The target is an Activator of Hsp90 ATPase homologue 1/2-like C-terminal domain-containing protein from Salinimonas, and the sequence used here may be one domain of it. The site takes in a strand, the loop that follows it, a neighboring helix and the C-terminal tail.

Target sequence: MQELSLHHTFAMPVNRLYSCFCKTELLVQWFAGSQMRLKKIVMNLQKGAEFEMEFESEADQTVERYSGQIAEIYANEEIIFTLKANDEHETSVDVRFEQDGDNHSELHLTHSGLSSPAMLEKTARLWHERFARLEKLPEVKR

The starting design was a 68-residue minibinder: MKEPTFVVIKRPKSPEDNAFLSDIAIVLGDEEAFEELSPEEQEIVKSMKVGEVVENDDYEYVLYEINQ

Modelled complex:
């Protein structure tokens, strides 16, 4: 079992960073990696709620299906959820948010239960791609 | 460069009345994803324009344009 720890700084207040995870109209804009495109998200950001996501690979059109459950949620502070890709082992993600001055925030992510070093490297790359997109989100139109 | 992607989001209007009702975000033109919607809902979504809001008693539907 492998565990990934990431840290990333964003030029936005912590409440906006948190909103990118909990508002579906924001989440759809950044969660897919650069090689994937969104097909569907079913989600309710409440403790105990289950969620599903589907993405299509741009390279070969294969579909990746994700499912999970919200384990804990603390507004503007922390979200803990499980995440299972296709038929792989269930993993756990702990996302922590911290204010860093007036217009900056930090995200600390721990992704545990990864099955191999190869999965750890793939997962790290995917999270970095996601955060690069999140950094560039325009203001929400509506 | 990718073409814009259009996503409809169906969200509950009164979530406190229905435990664990979910938001559903669906990319337009994805036939498999549209199976999450009833045939009536599919007809509504096919006629929507970006920024348009359609409501019924339980749900709100909004069409978004996103960059992927």
């Amino acid at each position: 079992m492998q565990e990934l720890s990431l840290h990333h700084t964003f030029a936005m207040p912590v409440n906006r960073l948190y909103s990118c995870f909990c508002k579906t109209e924001l989440l759809v804009q950044w969660f897919a990696g650069s090689q994937m495109r969104l097909k569907k998200i079913v989600m309710n950001l409440q403790k105990g709620a289950e969620f599903e996501m589907e993405f299509e690979s741009e390279a070969d059109q294969t579909v990746e299906r994700y499912s999970g459950q919200i384990a804990e949620i603390y507004a503007n502070e922390e979200i803990i959820f499980t995440l299972k890709a296709n038929d792989e082992h269930e993993t756990s993600v702990d996302v922590r948010f911290e204010q860093d001055g007036d217009n900056h925030s930090e995200l600390h992510l721990t992704h545990s239960g990864l099955s191999s070093p190869a999965m750890l490297e793939k997962t790290a790359r995917l999270w970095h791609e996601r955060f690069a997109r999140l950094e560039k989100l325009p203001e929400v139109k509506r | 460069m990718k073409e814009p992607t259009f996503v409809v989001i169906k969200r509950p209007k009164s979530p406190e009345d229905n435990a664990f009702l979910s938001d559903i975000a669906i990319v337009l033109g994805d036939e498999e994803a549209f199976e999450e919607l009833s045939p009536e809902e599919q007809e509504i979504v096919k006629s929507m324009k970006v920024g348009e809001v359609v409501e019924n008693d339980d749900y709100e539907y909004v069409l978004y344009e996103i960059n992927q």

The binder's second strand paired with the target strand running from Arg37 to Met43, while its first and fourth strands faced the target helix bearing Thr24 and Glu25. A script chose the substitutions, making each set on the baseline, the best design up to that point. All structures here were modeled, so every effect on binding is a prediction and none is a measurement.

Trial 1 introduced p.Asp23Leu in the binder's second strand, and predicted binding was greatly reduced. Asp23 had hydrogen-bonded to and rested against target Thr24, while its backbone paired with Met43. With leucine, no reliable complex emerged. Leucine's side chain cannot hydrogen-bond, so it may have removed a polar anchor.

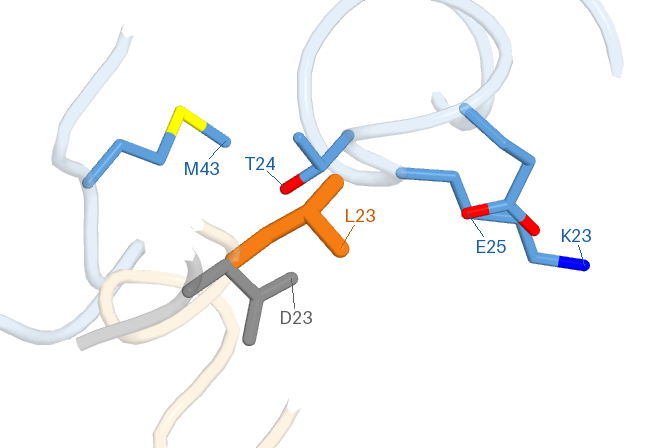
The p.Asp23Leu variant laid onto the earlier pose near target Thr24 and Met43, with the old side chain gray, the new one orange and target residues blue. In every panel, a dashed line is a polar contact in that particular model; the text counts only contacts that most of the models share.

In trial 2, p.Tyr64Phe in the fourth strand left predicted binding essentially unchanged. The ring still lay against target Glu25 and now reached Val28, which binder Ile66 stopped touching. The tyrosine hydroxyl appeared dispensable at this stage, and the baseline stayed.

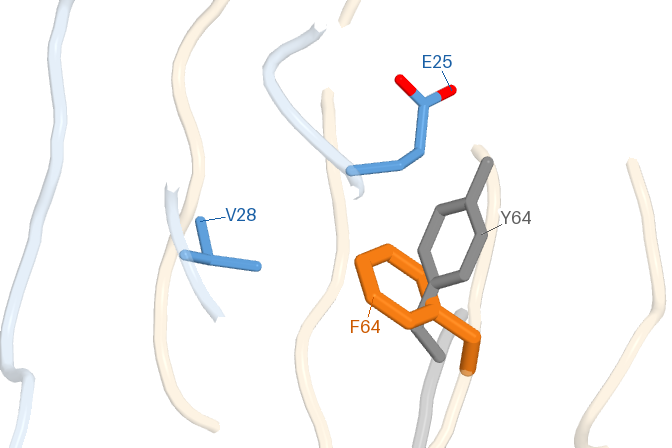
The p.Tyr64Phe substitution beside target Glu25 and Val28.

Trial 3 put p.Val7Asn in the first strand, with a strongly negative predicted effect. Val7 had only grazed target Leu38, yet the variant could not be placed with confidence. So faint a contact hardly explains this. Valine suits strands far better than asparagine, so the binder's own fold may have suffered.

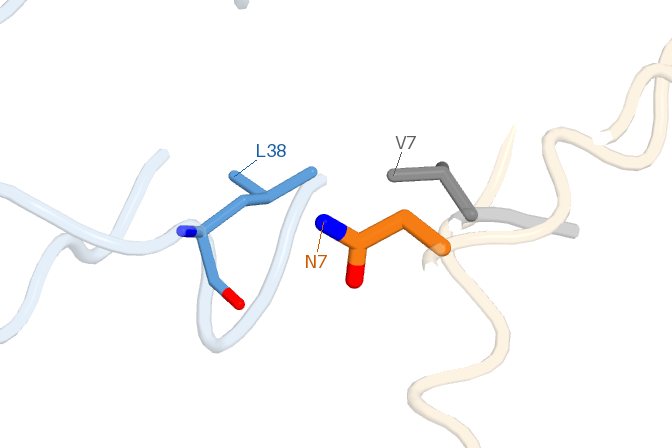
The p.Val7Asn substitution near target Leu38.

Trial 4's substitution, p.Val27Ala in the second strand, was predicted to boost binding. Val27 had touched target Leu38 and Lys39. Alanine kept the packing and backbone pairing with Lys39, while binder Val7 settled against Leu38. Removing a branched side chain may have let the two proteins fit more closely. This became the baseline.

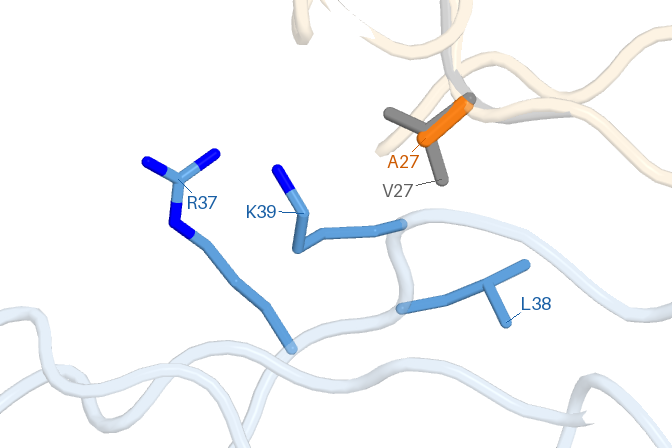
The p.Val27Ala substitution alongside target Arg37, Leu38 and Lys39.

Trial 5 combined p.Arg11Lys, p.Ala19Ile, p.Ala27Asn and p.Glu36Ala, and predicted binding was improved. In the first strand, Lys11 preserved the salt bridge to target Glu25. In the following loop, Ala19's backbone bonds to target Asn44 and Gln46 gave way to Ile19 packing against Gly48 and Ala49, while binder Pro15 and Asn18 took up backbone bonds to Gln46 and Asn44, respectively.

Asn27 kept its hold on target Lys39 and added a hydrogen bond to the Leu38 backbone, something alanine's methyl group cannot do. In the first helix, Ala36 gave up a salt bridge and most of its contact with target Lys40. The new packing and hydrogen bonds plausibly outweighed that loss, though no single substitution can be credited. All four were carried forward.

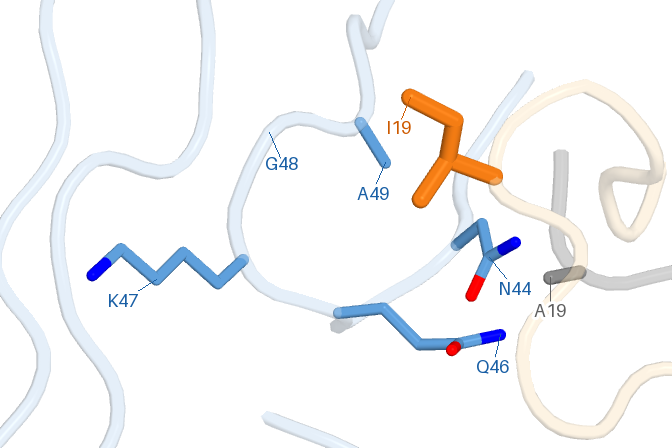
The p.Ala19Ile substitution near target Asn44, Gln46, Gly48 and Ala49, with the old binder laid onto the new pose.

Trial 6 brought together p.Ile24Leu, p.Asn27Ala, p.Val62Met and p.Tyr64Ile, a set computed to be unfavorable. In the second strand, Leu24 kept target Lys40 but lost Val42, and Ala27 forfeited the bond to the Leu38 backbone. In the fourth, Met62 traded a faint touch on target Arg142 for packing against Glu25. Ile64 kept Glu25 but lost Val140 and Arg142, which tyrosine reached in this baseline. These scattered losses probably added up, and the set was dropped.

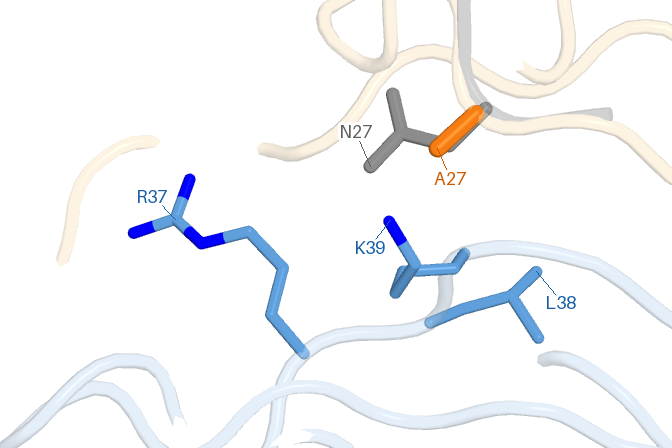
The p.Asn27Ala substitution beside target Arg37, Leu38 and Lys39.

With p.Ile9Arg, p.Asp17Glu, p.Val50Ile and p.Glu65Arg in trial 7, predicted binding was sharply reduced. Ile9, in the first strand, had packed against target Thr24 and Glu25. Loop residues Asp17 and Val50 had supplied a backbone bond to Gln46 and packing against Arg142, and Glu65, in the fourth strand, had paired with the Lys141 backbone. The variant had no dependable pose. Arginine might fit poorly at a packing position or beside the positively charged tail, but the cause was not isolated.

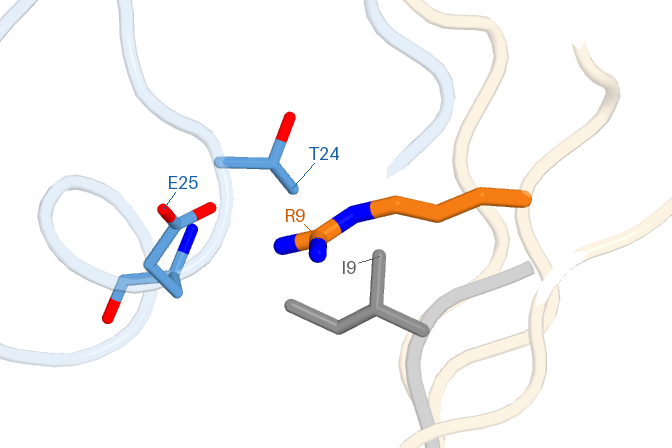
The p.Ile9Arg substitution near target Thr24 and Glu25, with the variant laid onto the earlier pose.

Trial 8 tested p.Pro39Glu in the binder's second helix, and the predicted effect was neutral. Neither residue made lasting contact with the target, which probably explains why the added charge mattered little. Proline was retained.

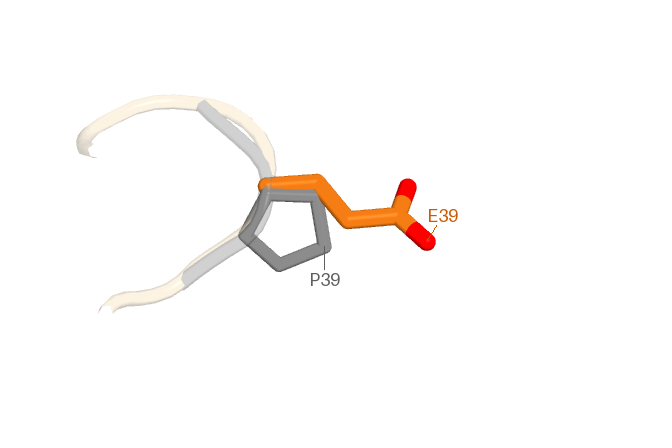
The p.Pro39Glu substitution, with no target residue close enough to draw.

Trial 9 made p.Asn18Leu, p.Ser22Ala, p.Ala25Gln and p.Gln68Lys, which together were predicted to diminish binding severely. Loop residues Asn18 and Ser22 had provided a backbone bond to target Asn44 and packing against Met43. Ala25, in the second strand, had paired with Ile41, and the terminal Gln68 had brushed Arg133. No convincing arrangement remained. Glutamine may have crowded the strand pairing, although any of the four could have contributed.

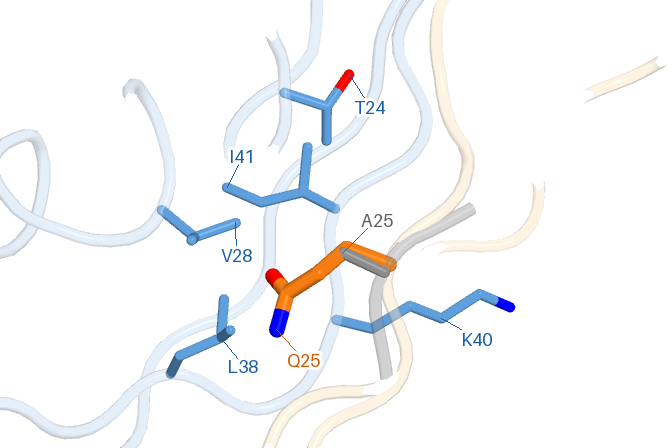
The p.Ala25Gln substitution among target Thr24, Val28, Leu38 and Ile41, with the variant laid onto the earlier pose.

In trial 10, p.Glu16Asn, p.Ser22Trp, p.Asp30Glu and p.Tyr64Asn were computed to be highly unfavorable. Among the loop positions, Asn16 lost a marginal contact with target Gln46, and Glu30 kept aspartate's salt bridges to Arg37 and Lys39. Trp22 spread from Met43 to Val42 and Asn44 and bonded to the Glu50 backbone. Asn64, however, only skimmed the target helix, giving up the ring's packing on Glu25, Val140 and Arg142. Binder Pro15, Ile19 and Ile26 also lost contacts. Tryptophan's extra reach apparently could not compensate, and may itself have displaced its neighbors.

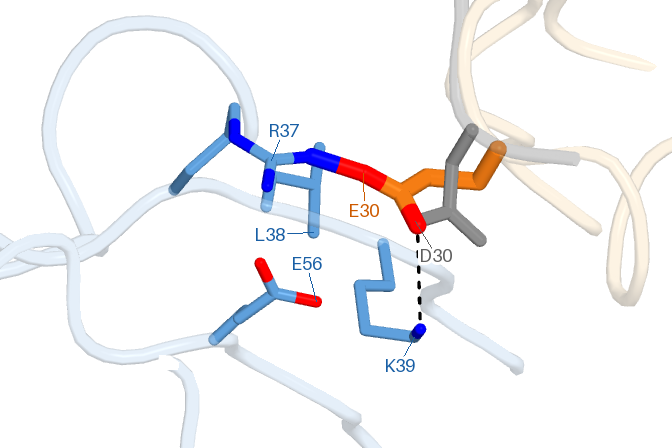
The p.Asp30Glu substitution near target Arg37, Lys39 and Glu56.

Predicted binding was about the same after trial 11's p.Leu21Glu. This loop position bonded to target Asn44 through its backbone, which glutamate did equally well. Nearby, binder Glu16 replaced Pro15 in bonding to Gln46 and Ile19 gained contact with it, while Ile26 left Lys40. The baseline kept leucine.

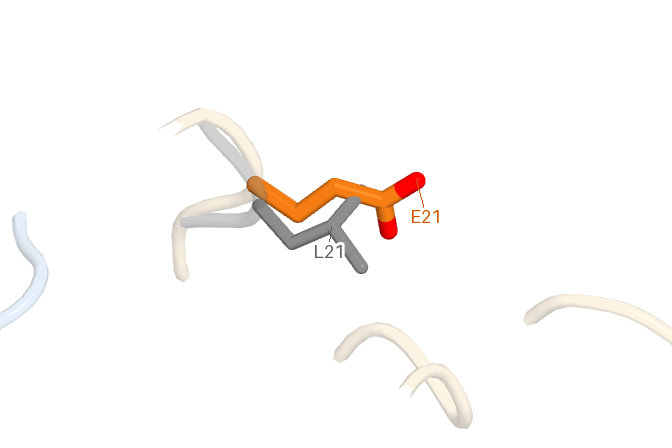
The p.Leu21Glu substitution, with no target residue near enough to be shown.

Trial 12 reversed an earlier substitution with p.Lys11Arg, and predicted binding was effectively unchanged. Both positive side chains formed the salt bridge to target Glu25, suggesting that lysine had contributed little to the gain in trial 5. Lys11 stayed.

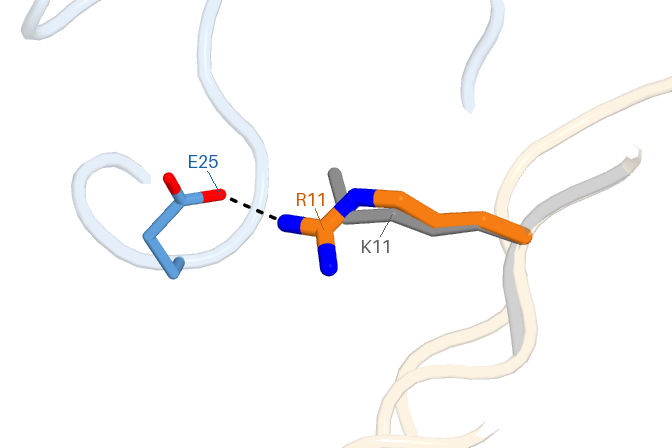
The p.Lys11Arg substitution opposite target Glu25.

For p.Gln68Glu in trial 13, the predicted effect was negligible. A glancing contact with target Arg133 became a salt bridge, but at the end of a chain, mobility and competition from water may leave such a pair worth little. It was not adopted.

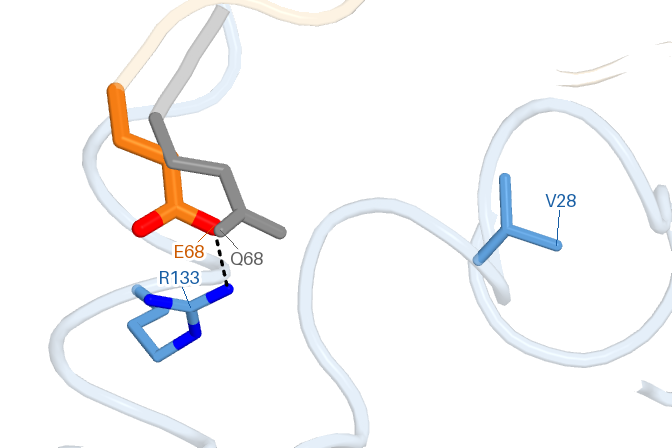
The p.Gln68Glu substitution near target Val28 and Arg133.

Trial 14 tried p.Ile19Leu, again with no clear change in predicted binding. Leucine covered target Gly48 and Ala49 as isoleucine had, and also touched Gln46. This loop position seemed to accept either hydrophobic shape, and isoleucine remained.

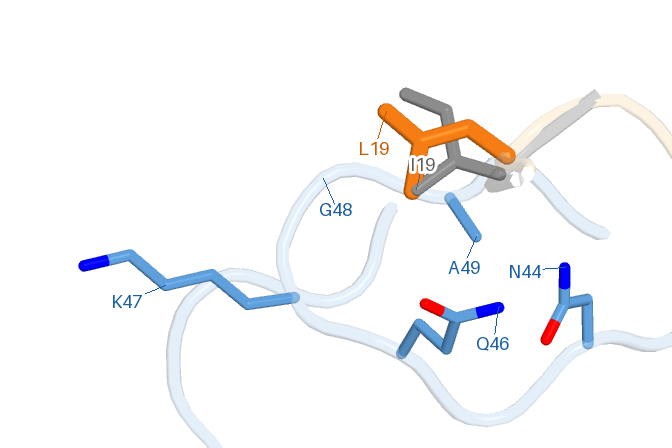
The p.Ile19Leu substitution beside target Gln46, Gly48 and Ala49.

Trial 15's p.Val50Trp had a negative predicted effect. Valine had packed against target Arg142 from the loop before the third strand, whereas tryptophan found no stable contact. The large ring probably could not fit where valine met the tail.

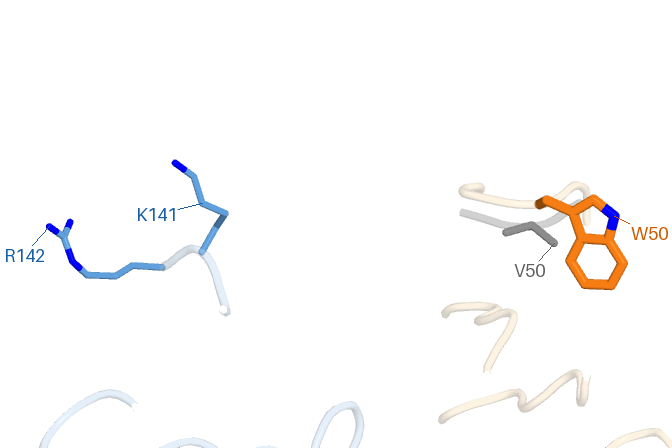
The p.Val50Trp substitution near target Lys141 and Arg142.

Trial 16 joined p.Asp17Tyr, p.Asp23Trp, p.Asn27His and p.Val50Glu, and predicted binding was greatly reduced. The original residues had engaged target Gln46, Thr24 and Met43, Leu38 and Lys39, and Arg142, respectively. The variant's placement was too uncertain to read new contacts from. Losing Asp23 is a reasonable suspect given trial 1, but the other substitutions cannot be cleared.

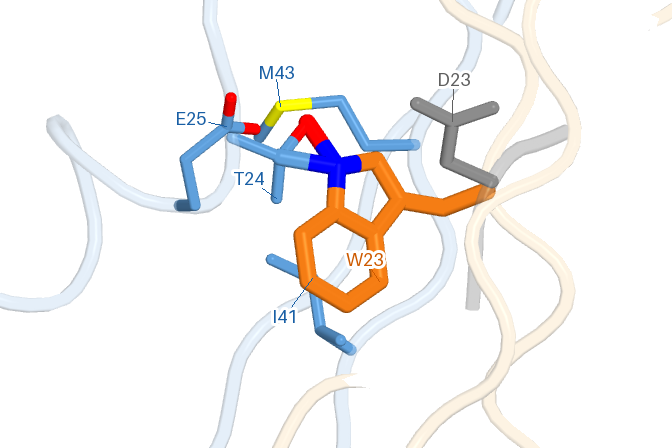
The p.Asp23Trp substitution near target Thr24, Ile41 and Met43, with the variant laid onto the earlier pose.

The substitutions p.Pro15Ala, p.Ile19Met, p.Asp30Glu and p.Leu63Gln in trial 17 were predicted to diminish binding substantially. Ala15 lost the backbone bond to target Gln46. Met19 abandoned Gly48 and Ala49 for backbone bonds to Asn44 and Gln46, much as the original alanine had made, and binder Asn18 and Ile26 lost their contacts. Glu30 kept both salt bridges and was no longer close to the like-charged target Glu56. In the fourth strand, Gln63 lost light contact with Lys141 and Arg142. A rearranged binder loop, perhaps loosened without its proline, could account for part of the decline.

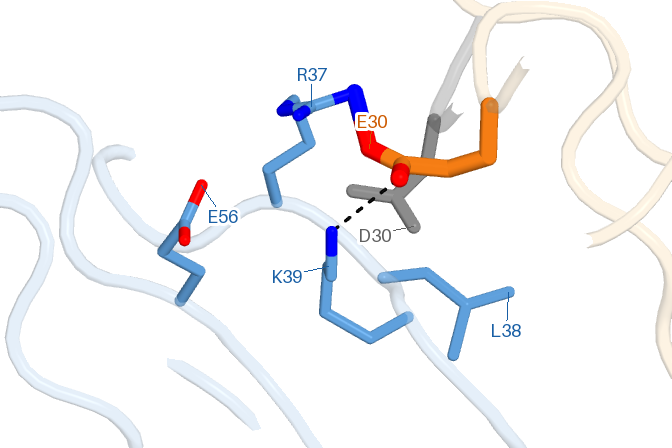
The p.Asp30Glu substitution among target Arg37, Leu38, Lys39 and Glu56.

Trial 18 placed p.Ile24Arg in the second strand, and it was computed to be very unfavorable. Isoleucine had packed against target Lys40 and Val42. Arginine still touched Val42 but brought a positive charge next to Lys40, and binder Ile26 and Ile19 lost contact with Lys40 and Gly48, respectively. Repulsion likely disturbed the packing along the strand.

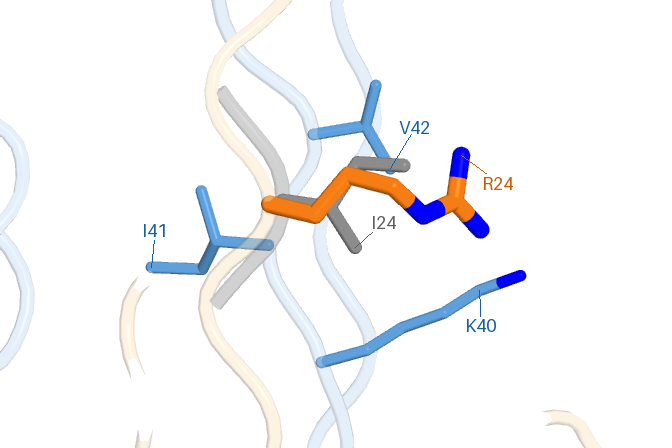
The p.Ile24Arg substitution beside target Lys40, Ile41 and Val42.

The best design overall came from trial 5 and differed from the start by p.Arg11Lys, p.Ala19Ile, p.Val27Asn and p.Glu36Ala. Its predicted binding was greatly improved over the starting design, and its interface was modeled with confidence.

Final sequence: MKEPTFVVIKKPKSPEDNIFLSDIAINLGDEEAFEALSPEEQEIVKSMKVGEVVENDDYEYVLYEINQ

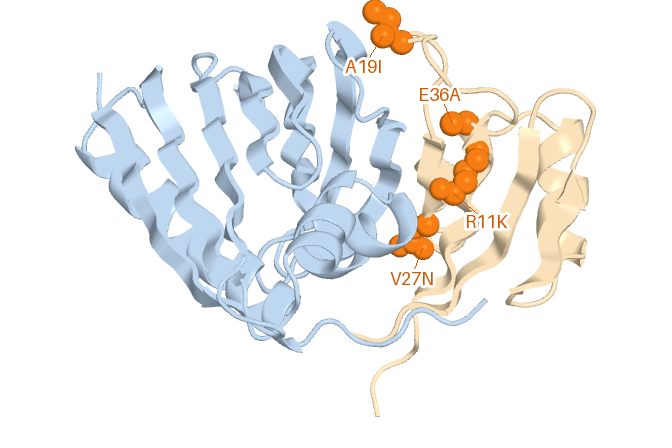
The whole final complex, with the target pale blue, the binder pale orange and side chains that differ from the start as orange spheres.

For this target, the predictions favor a binder strand that pairs through positions 23, 25 and 27 with target Met43, Ile41 and Lys39. Along it, they favor Asp23 bonding to target Thr24 and a hydrophobic Ile24 over Lys40 and Val42. At binder position 27, alanine was preferred to valine, and the best design used asparagine to reach the Leu38 backbone. Around that core, the models support valine at binder position 7, lysine or arginine at 11 facing target Glu25, isoleucine or leucine at 19 over Gly48 and Ala49, and a compact Val50 against Arg142.

More tentatively, since the evidence came from combined substitutions, they favor keeping binder Ile9, Pro15, a small residue at 25 and an aromatic ring at 64. The best design also retained acidic residues at 30 and 32 near target Lys39. The predictions argue against a hydrophobic replacement for binder Asp23, asparagine at 7, tryptophan at 50 and positive charge beside target Lys40, and they showed no benefit from an extra salt bridge at the binder's terminus.